# Substitutions in a minibinder against a Sphingomonadaceae endonuclease

The target was an endonuclease from Sphingomonadaceae.

Target sequence: MDRQPCVYILASDRNGTIYIGVTSDLMGRLYQHRSGDIPGFTSRHGVTRLVRFELFSEMLDAIAREKQLKNWRRDWKLNLVEQDNPMWDDLAMALGFDPPEPR

Starting binder: DEDDDDDDDDDEYPFTIKDLLESAEDYENDLIKELKKIMKRGGGKITKRRYKYIINELKEMKDAKKKLKEMLKNQ

Structure prediction before any mutation:
């Protein structure tokens, strides 16, 4: 399908646990994260709310950005999210996903 | 007297090409682990969407690694 290199940030809650990932297919990756099918950190901590994403034309640029963001201190990551999403809205809802289940 | 290395608020300090290759390989390894789990679950519920996503992402990482290796050669 259409590839769209992307770096995305998931959160469990406002000011909660944060996960930073890279993908060429954000919609497909969100389905996997929100269904609990991806083993590891996000499934163990319920980190499913999409709070930020950044689009790129090349995958290697997205990889570099993801690595950069992973190196940032937590408060820098929180400030980045709040710059464009001060309410910590689940941006996946605008993409057509159901609201995250409170668990 | 040159210990000025505590200044970590640089905007975007570039990673080496080898650093980026490592990141790509780590992502590939995670995708391969996920694929193996799908294949081991007894088969009947492997969704076409999950399998297709993983295969496409592995192709993207292979292409990205190829570009990075070319950049390394030109270094």
């Amino acid at each position: 399908m259409d590839r769209q290199p992307c770096v995305y940030i998931l959160a469990s809650d406002r000011n909660g646990t944060i996960y930073i990932g890279v993908t060429s297919d954000l919609m497909g990756r969100l389905y996997q994260h929100r269904s609990g099918d991806i083993p590891g950190f996000t499934s163990r901590h319920g980190v499913t709310r999409l709070v930020r994403f950044e689009l790129f034309s090349e995958m290697l640029d997205a990889i570099a950005r993801e690595k950069q963001l992973k190196n940032w201190r937590r408060d820098w990551k929180l400030n980045l999210v709040e710059q464009d999403n001060p309410m910590w809205d689940d941006l996946a809802m605008a993409l057509g996903f159901d609201p995250p289940e409170p668990r | 007297d040159e210990d000025d290395d505590d200044d970590d608020d640089d905007d975007e300090y570039p990673f080496t090409i080898k650093d980026l290759l490592e990141s790509a390989e780590d992502y590939e390894n995670d995708l391969i682990k996920e694929l193996k789990k799908i294949m081991k679950r007894g088969g009947g519920k492997i969704t076409k969407r999950r399998y297709k996503y993983i295969i496409n992402e592995l192709k993207e990482m292979k292409d990205a690694k190829k570009k990075l290796k070319e950049m390394l050669k030109n270094q």

All structures and binding effects described here were predicted by computation, and none was measured.

## 1. A24→K, A64→N

In the starting binder, A24 grazed target I63 and A64 rested against target M59. For this mutant, we expected weaker binding than the starting design's. It could not be placed reliably on the target. Larger polar side chains may have suited these hydrophobic neighbours poorly, though neither substitution was tested alone.

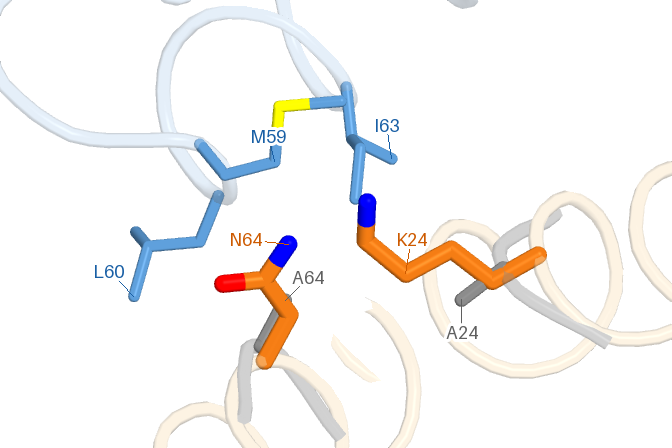
A64→N and A24→K are overlaid on the earlier pose near target M59, L60 and I63, with old side chains gray, new ones orange and target residues blue. These views use one predicted model apiece and draw its polar contacts as dashes; only those that persist from model to model count as bonds in the text.

## 2. D8→R, E12→T, F15→L, Y53→Q

In the binder's N-terminal loop, D8 and E12 had no lasting contacts, while F15 lay against target K67 and Q68. Y53, on helix 2, hydrogen-bonded to target T23 and covered D25, G28, R29 and Q32. Together, the substitutions were predicted to impair binding. No dependable binding mode emerged. Losing the aromatic rings was a plausible cause, but the effects could not be separated.

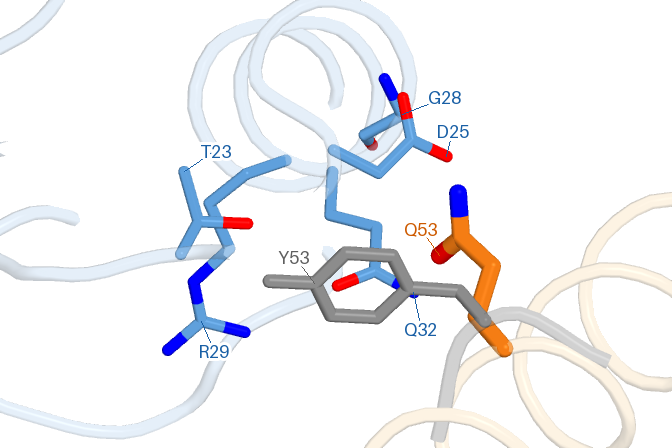
Y53→Q is overlaid on the earlier pose beside target T23, D25, G28, R29 and Q32.

## 3. E12→A, F15→P, E60→R, K67→E

Binder E12 had no regular partner, and F15 touched target K67 and Q68. On helix 2, E60 formed a salt bridge with target R3 and touched S24, while binder K67 paired with target E58 and touched L60. With these substitutions, predicted binding weakened. The mutant's placement was uncertain. Reversing both charges could have turned attraction into repulsion, although the proline may also have contributed.

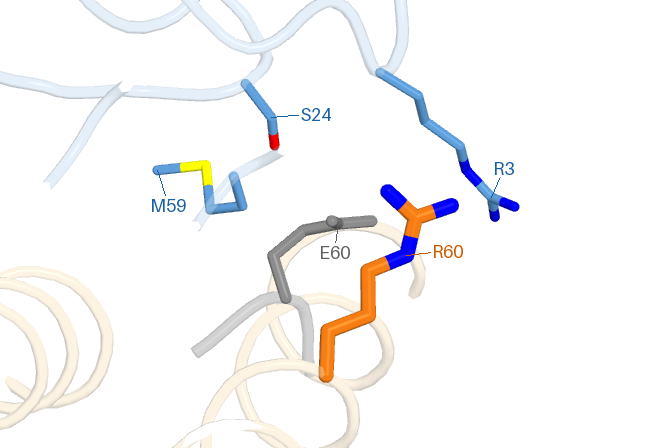
E60→R is shown with target R3, S24 and M59.

## 4. F15→T, R50→Y

Binder F15 sat against target K67 and Q68, and R50, on helix 2, against target D37. We expected this mutant to bind on par with the incumbent, which remained the starting design. T15 made no persistent contact, and Y50 leaned on target I38. Either both substitutions mattered little, or a gain at one offset a loss at the other.

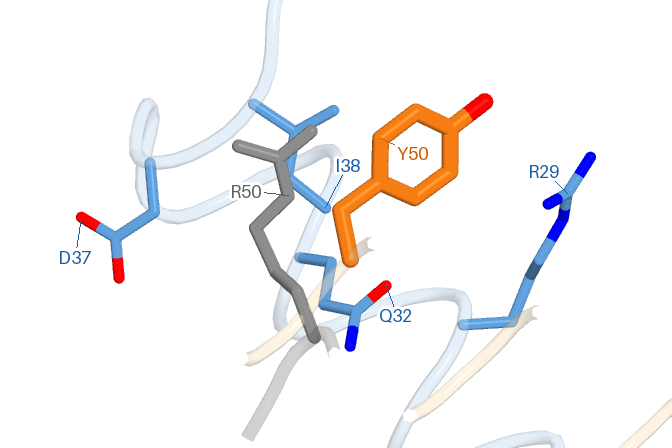
R50→Y is shown with target R29, Q32, D37 and I38.

## 5. R50→N

Binder R50 touched D37 in a target loop without forming a salt bridge. R50→N was predicted to improve binding greatly, and the mutant became the incumbent. N50 hydrogen-bonded to target D37 and nestled against Q32, while binder E34, K37 and I38, all on helix 1, gained contact with target I38. The short amide seemed to supply a well-placed hydrogen bond while letting helix 1 settle closer than the bulky arginine had allowed.

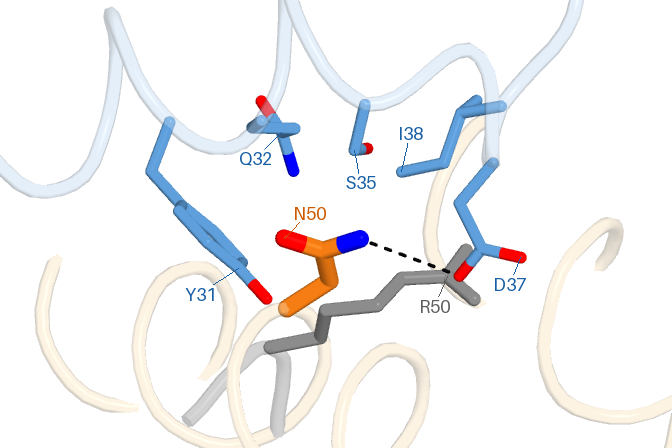
R50→N appears among target Y31, Q32, S35, D37 and I38.

## 6. I46→V, E57→D

On helix 2, I46 contacted target Y31 and D37. Binder E57 lay against target T23 and S24, hydrogen-bonding to the serine's side chain and backbone. With both residues shortened, modelled binding held steady, and the incumbent stayed.

V46 lost regular contact, whereas D57 kept the bonds to target S24 and added one to T23. Binder Y53 switched its hydrogen bond from target T23 to R29. Binder E60 and A64 reached target M59 and L60, respectively, while binder T47 lost its bond to target D37 and N50 its contact with target Q32. These gains and losses may have balanced.

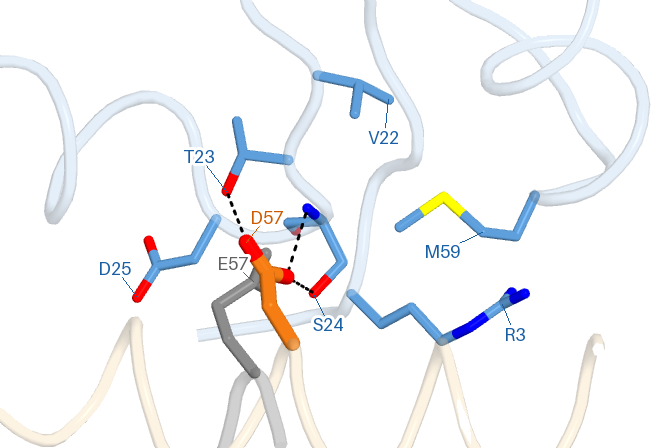
E57→D is shown near target T23, S24 and D25.

## 7. Y53→R

Binder Y53 spanned target D25, G28, R29 and Q32 and hydrogen-bonded to T23. For the Y53→R mutant, we expected far weaker binding than the incumbent's. R53 touched target D25 and hydrogen-bonded to Q32, but brought its positive charge near target R29. Binder R49 left target Y31 for a salt bridge with D25, binder E34 lost target I38, and binder T47 lost its bond to target D37. The site probably favored a flat ring over the small glycine, with charge repulsion adding to the cost.

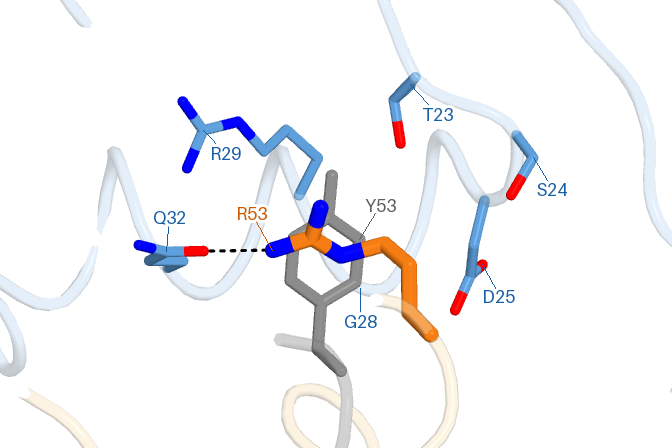
Y53→R is shown with target T23, D25, G28, R29 and Q32.

## 8. E34→R

On helix 1, E34 formed a salt bridge with target R29 and touched target I38. E34→R made no appreciable difference to predicted binding and was not kept. Although R34 sat near the like charge of target R29, it hydrogen-bonded to Q32 and still reached target I38. A long polar side chain apparently mattered more here than the sign of its charge.

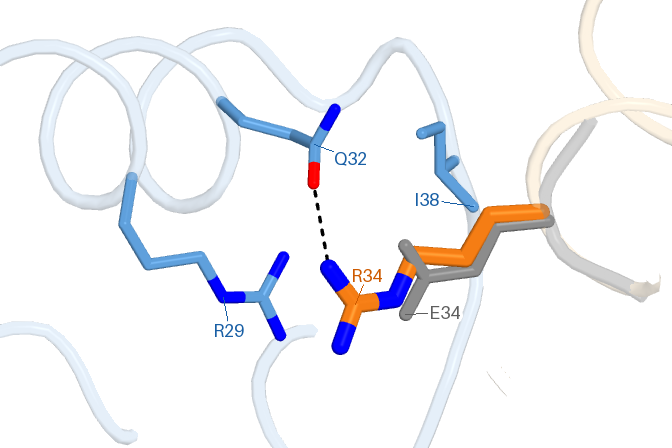
E34→R appears beside target R29, Q32 and I38.

## 9. D4→P, Y13→L, K37→I, I46→V

Binder loop residues D4 and Y13 had no stable contacts. K37 touched target I38 and hydrogen-bonded to the backbone of P39, while binder I46 met target Y31 and D37. With these substitutions, predicted binding improved, and all four were carried forward.

P4 and L13 remained unengaged, I37 only brushed target D37, I38 and P39, and V46 kept the isoleucine's partners. The contacts did not explain the gain, and no single substitution could be credited.

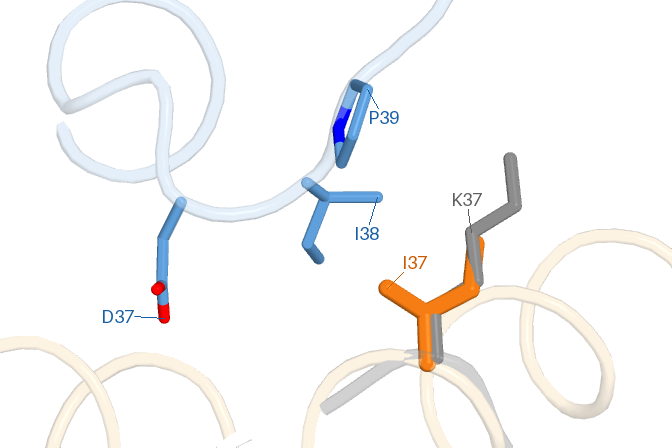
K37→I is shown beside target D37, I38 and P39.

## 10. D19→A

D19, on helix 1, made only glancing contact with target K67. We expected binding on par with the incumbent's, and the substitution was not retained. A19 was equally peripheral, suggesting that the aspartate had gained little from the nearby positive charge.

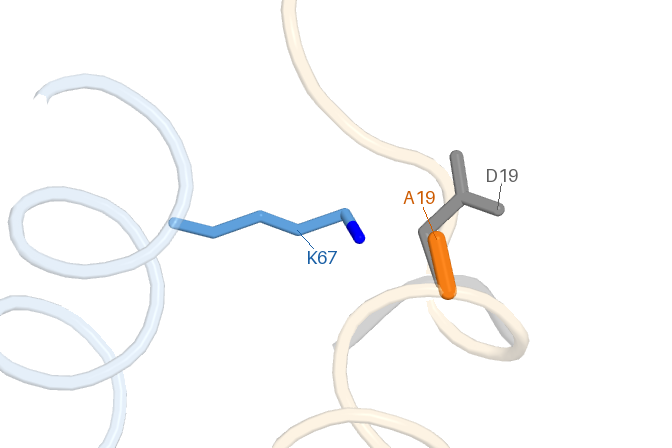
D19→A is shown with target K67.

## 11. F15→E, L20→F, I38→T, T47→Y

Binder F15 contacted target K67 and Q68, L20 contacted target A64, and binder I38 met target I38. T47, on helix 2, hydrogen-bonded to target D37. This combination was predicted to impair binding severely. No trustworthy complex was obtained. Crowding at binder positions 20 and 47, or lost hydrophobic contact at 15 and 38, could each have contributed.

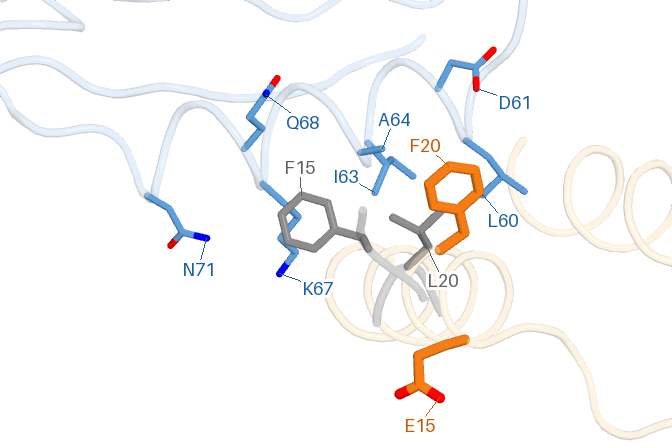
L20→F and F15→E are shown near target L60, I63, A64, K67 and Q68.

## 12. E34→V, E57→D

Binder E34 paired with target R29, hydrogen-bonded to Q32 and touched target I38. Binder E57 lay along target T23 and hydrogen-bonded to S24. With this pair, computed binding weakened sharply. The mutant had no well-defined position on the target. Because E57→D had been tolerated in mutant 6, suspicion fell on the short, nonpolar V34, although the backgrounds differed and valine was never tested alone.

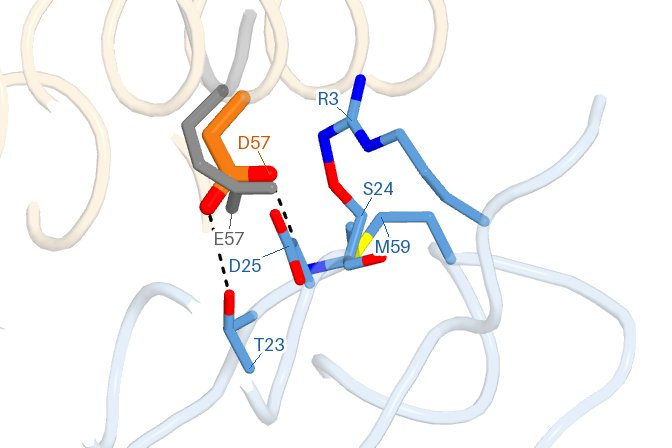
E57→D appears with target R3, T23, S24, D25 and M59.

## 13. L31→F, I37→M, R49→K, M71→F

On helix 1, L31 had no consistent contact and I37 skimmed target D37, I38 and P39. On helix 2, R49 rested on target Y31 and M71 grazed target L60. For this mutant, we expected much weaker binding than the incumbent's. Its binding mode was unresolved, and the mostly light original contacts did not explain so large a loss.

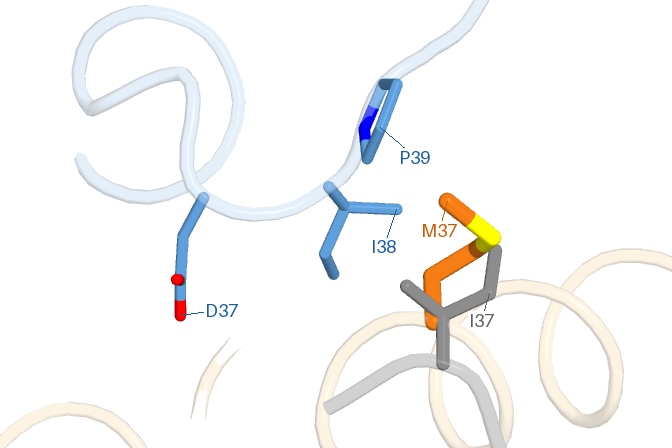
I37→M is overlaid on the earlier pose near target D37, I38 and P39.

## 14. E60→V, A64→V

Binder E60 formed a salt bridge with target R3 and touched S24, while binder A64, a helical turn away, contacted target M59. The pair was predicted to improve binding, and this mutant became the incumbent.

Both valines pressed against target M59, and V60 still touched target S24. Binder L20 gained target L60 and Y27 gained target M59, although E57 lost target T23. Better hydrophobic packing around the methionine likely outweighed the lost salt bridge, but neither valine's share was isolated.

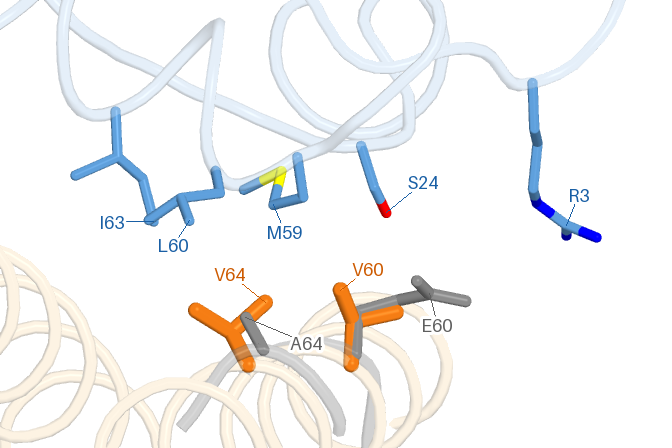
E60→V and A64→V are shown with target R3, S24, M59, L60 and I63.

## 15. F15→E

The ring of binder F15 lay against K67 and Q68 on a target helix. With F15→E, predicted binding weakened. E15 found no lasting partner, even in the lysine, and binder N50 lost contact with target Y31. Lost ring packing may have been responsible, with R50→Y masking a similar loss in mutant 4. Alternatively, glutamate may have suited this already acidic loop less well than threonine.

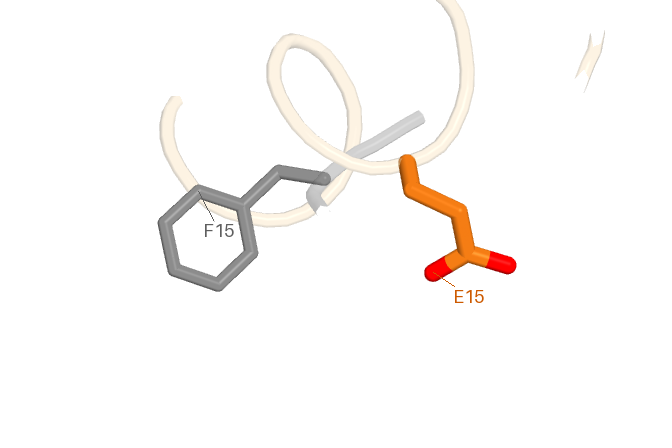
F15→E is shown with the old binder laid onto the new pose and no target residue close enough to draw.

## 16. L20→T, R49→M

Binder L20 contacted target L60 and A64, and R49 lay against target Y31. We expected this mutant to bind more weakly than the incumbent. T20 touched target L60, I63 and A64, and M49 stayed on target Y31. Binder D19 and S23 gained packing against target K67, but E34 lost its bond to target Q32 and N50 its contact with target Y31. Those losses, or a polar threonine on a hydrophobic patch, might have explained the decline.

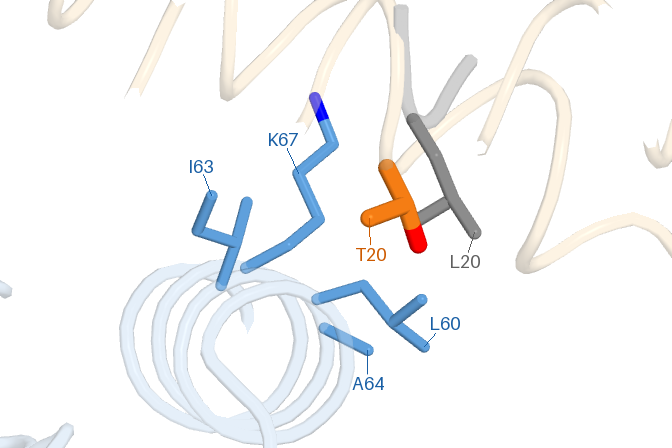
L20→T is shown with target L60, I63, A64 and K67.

## The final design and what the target favored

Mutant 14 was the best design overall, carrying D4→P, Y13→L, K37→I, I46→V, R50→N, E60→V and A64→V. It was predicted to bind far better than the starting binder, through a confidently modelled interface.

Final binder: DEDPDDDDDDDELPFTIKDLLESAEDYENDLIKELKIIMKRGGGKVTKRNYKYIINELKVMKDVKKKLKEMLKNQ

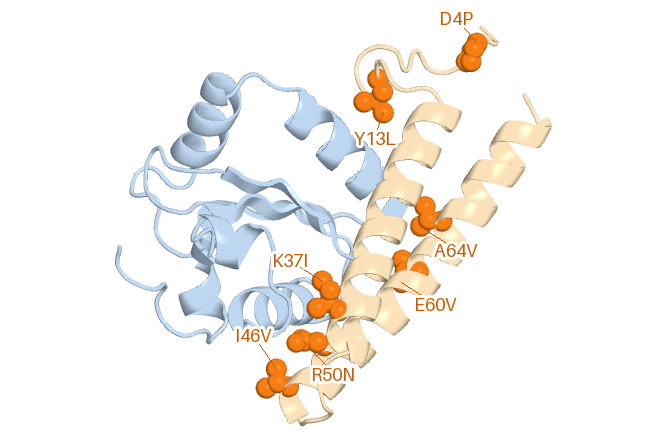
The whole final complex is shown with the target pale blue, the binder pale orange and side chains that differ from the start as orange spheres.

At the centre of helix 2, the predictions favored a compact hydrogen-bonding residue at binder position 50 and an aromatic ring at 53, the two preferences most strongly supported by single substitutions. In the final model, N50 bonded to target S35 and D37, and Y53 lay across target G28 and its neighbours. Binder T47 also bonded to target D37, while an acidic residue at 57 held target S24.

On one flank, the predictions favored hydrophobic side chains over target M59, L60, I63 and A64, supplied by binder L20, Y27, V60, M61, V64 and L68, with F15 extending the contact to target K67 and Q68. On the other, binder I37 and I38 met target I38, alongside a long polar residue of either charge at binder position 34.

The predictions disfavored arginine at binder positions 50 and 53 and glutamate at 15. Less certainly, because the evidence came from combined substitutions, they argued against valine at 34, polar residues at 20, 24 and 64, and reversing the starting charges at 60 and 67.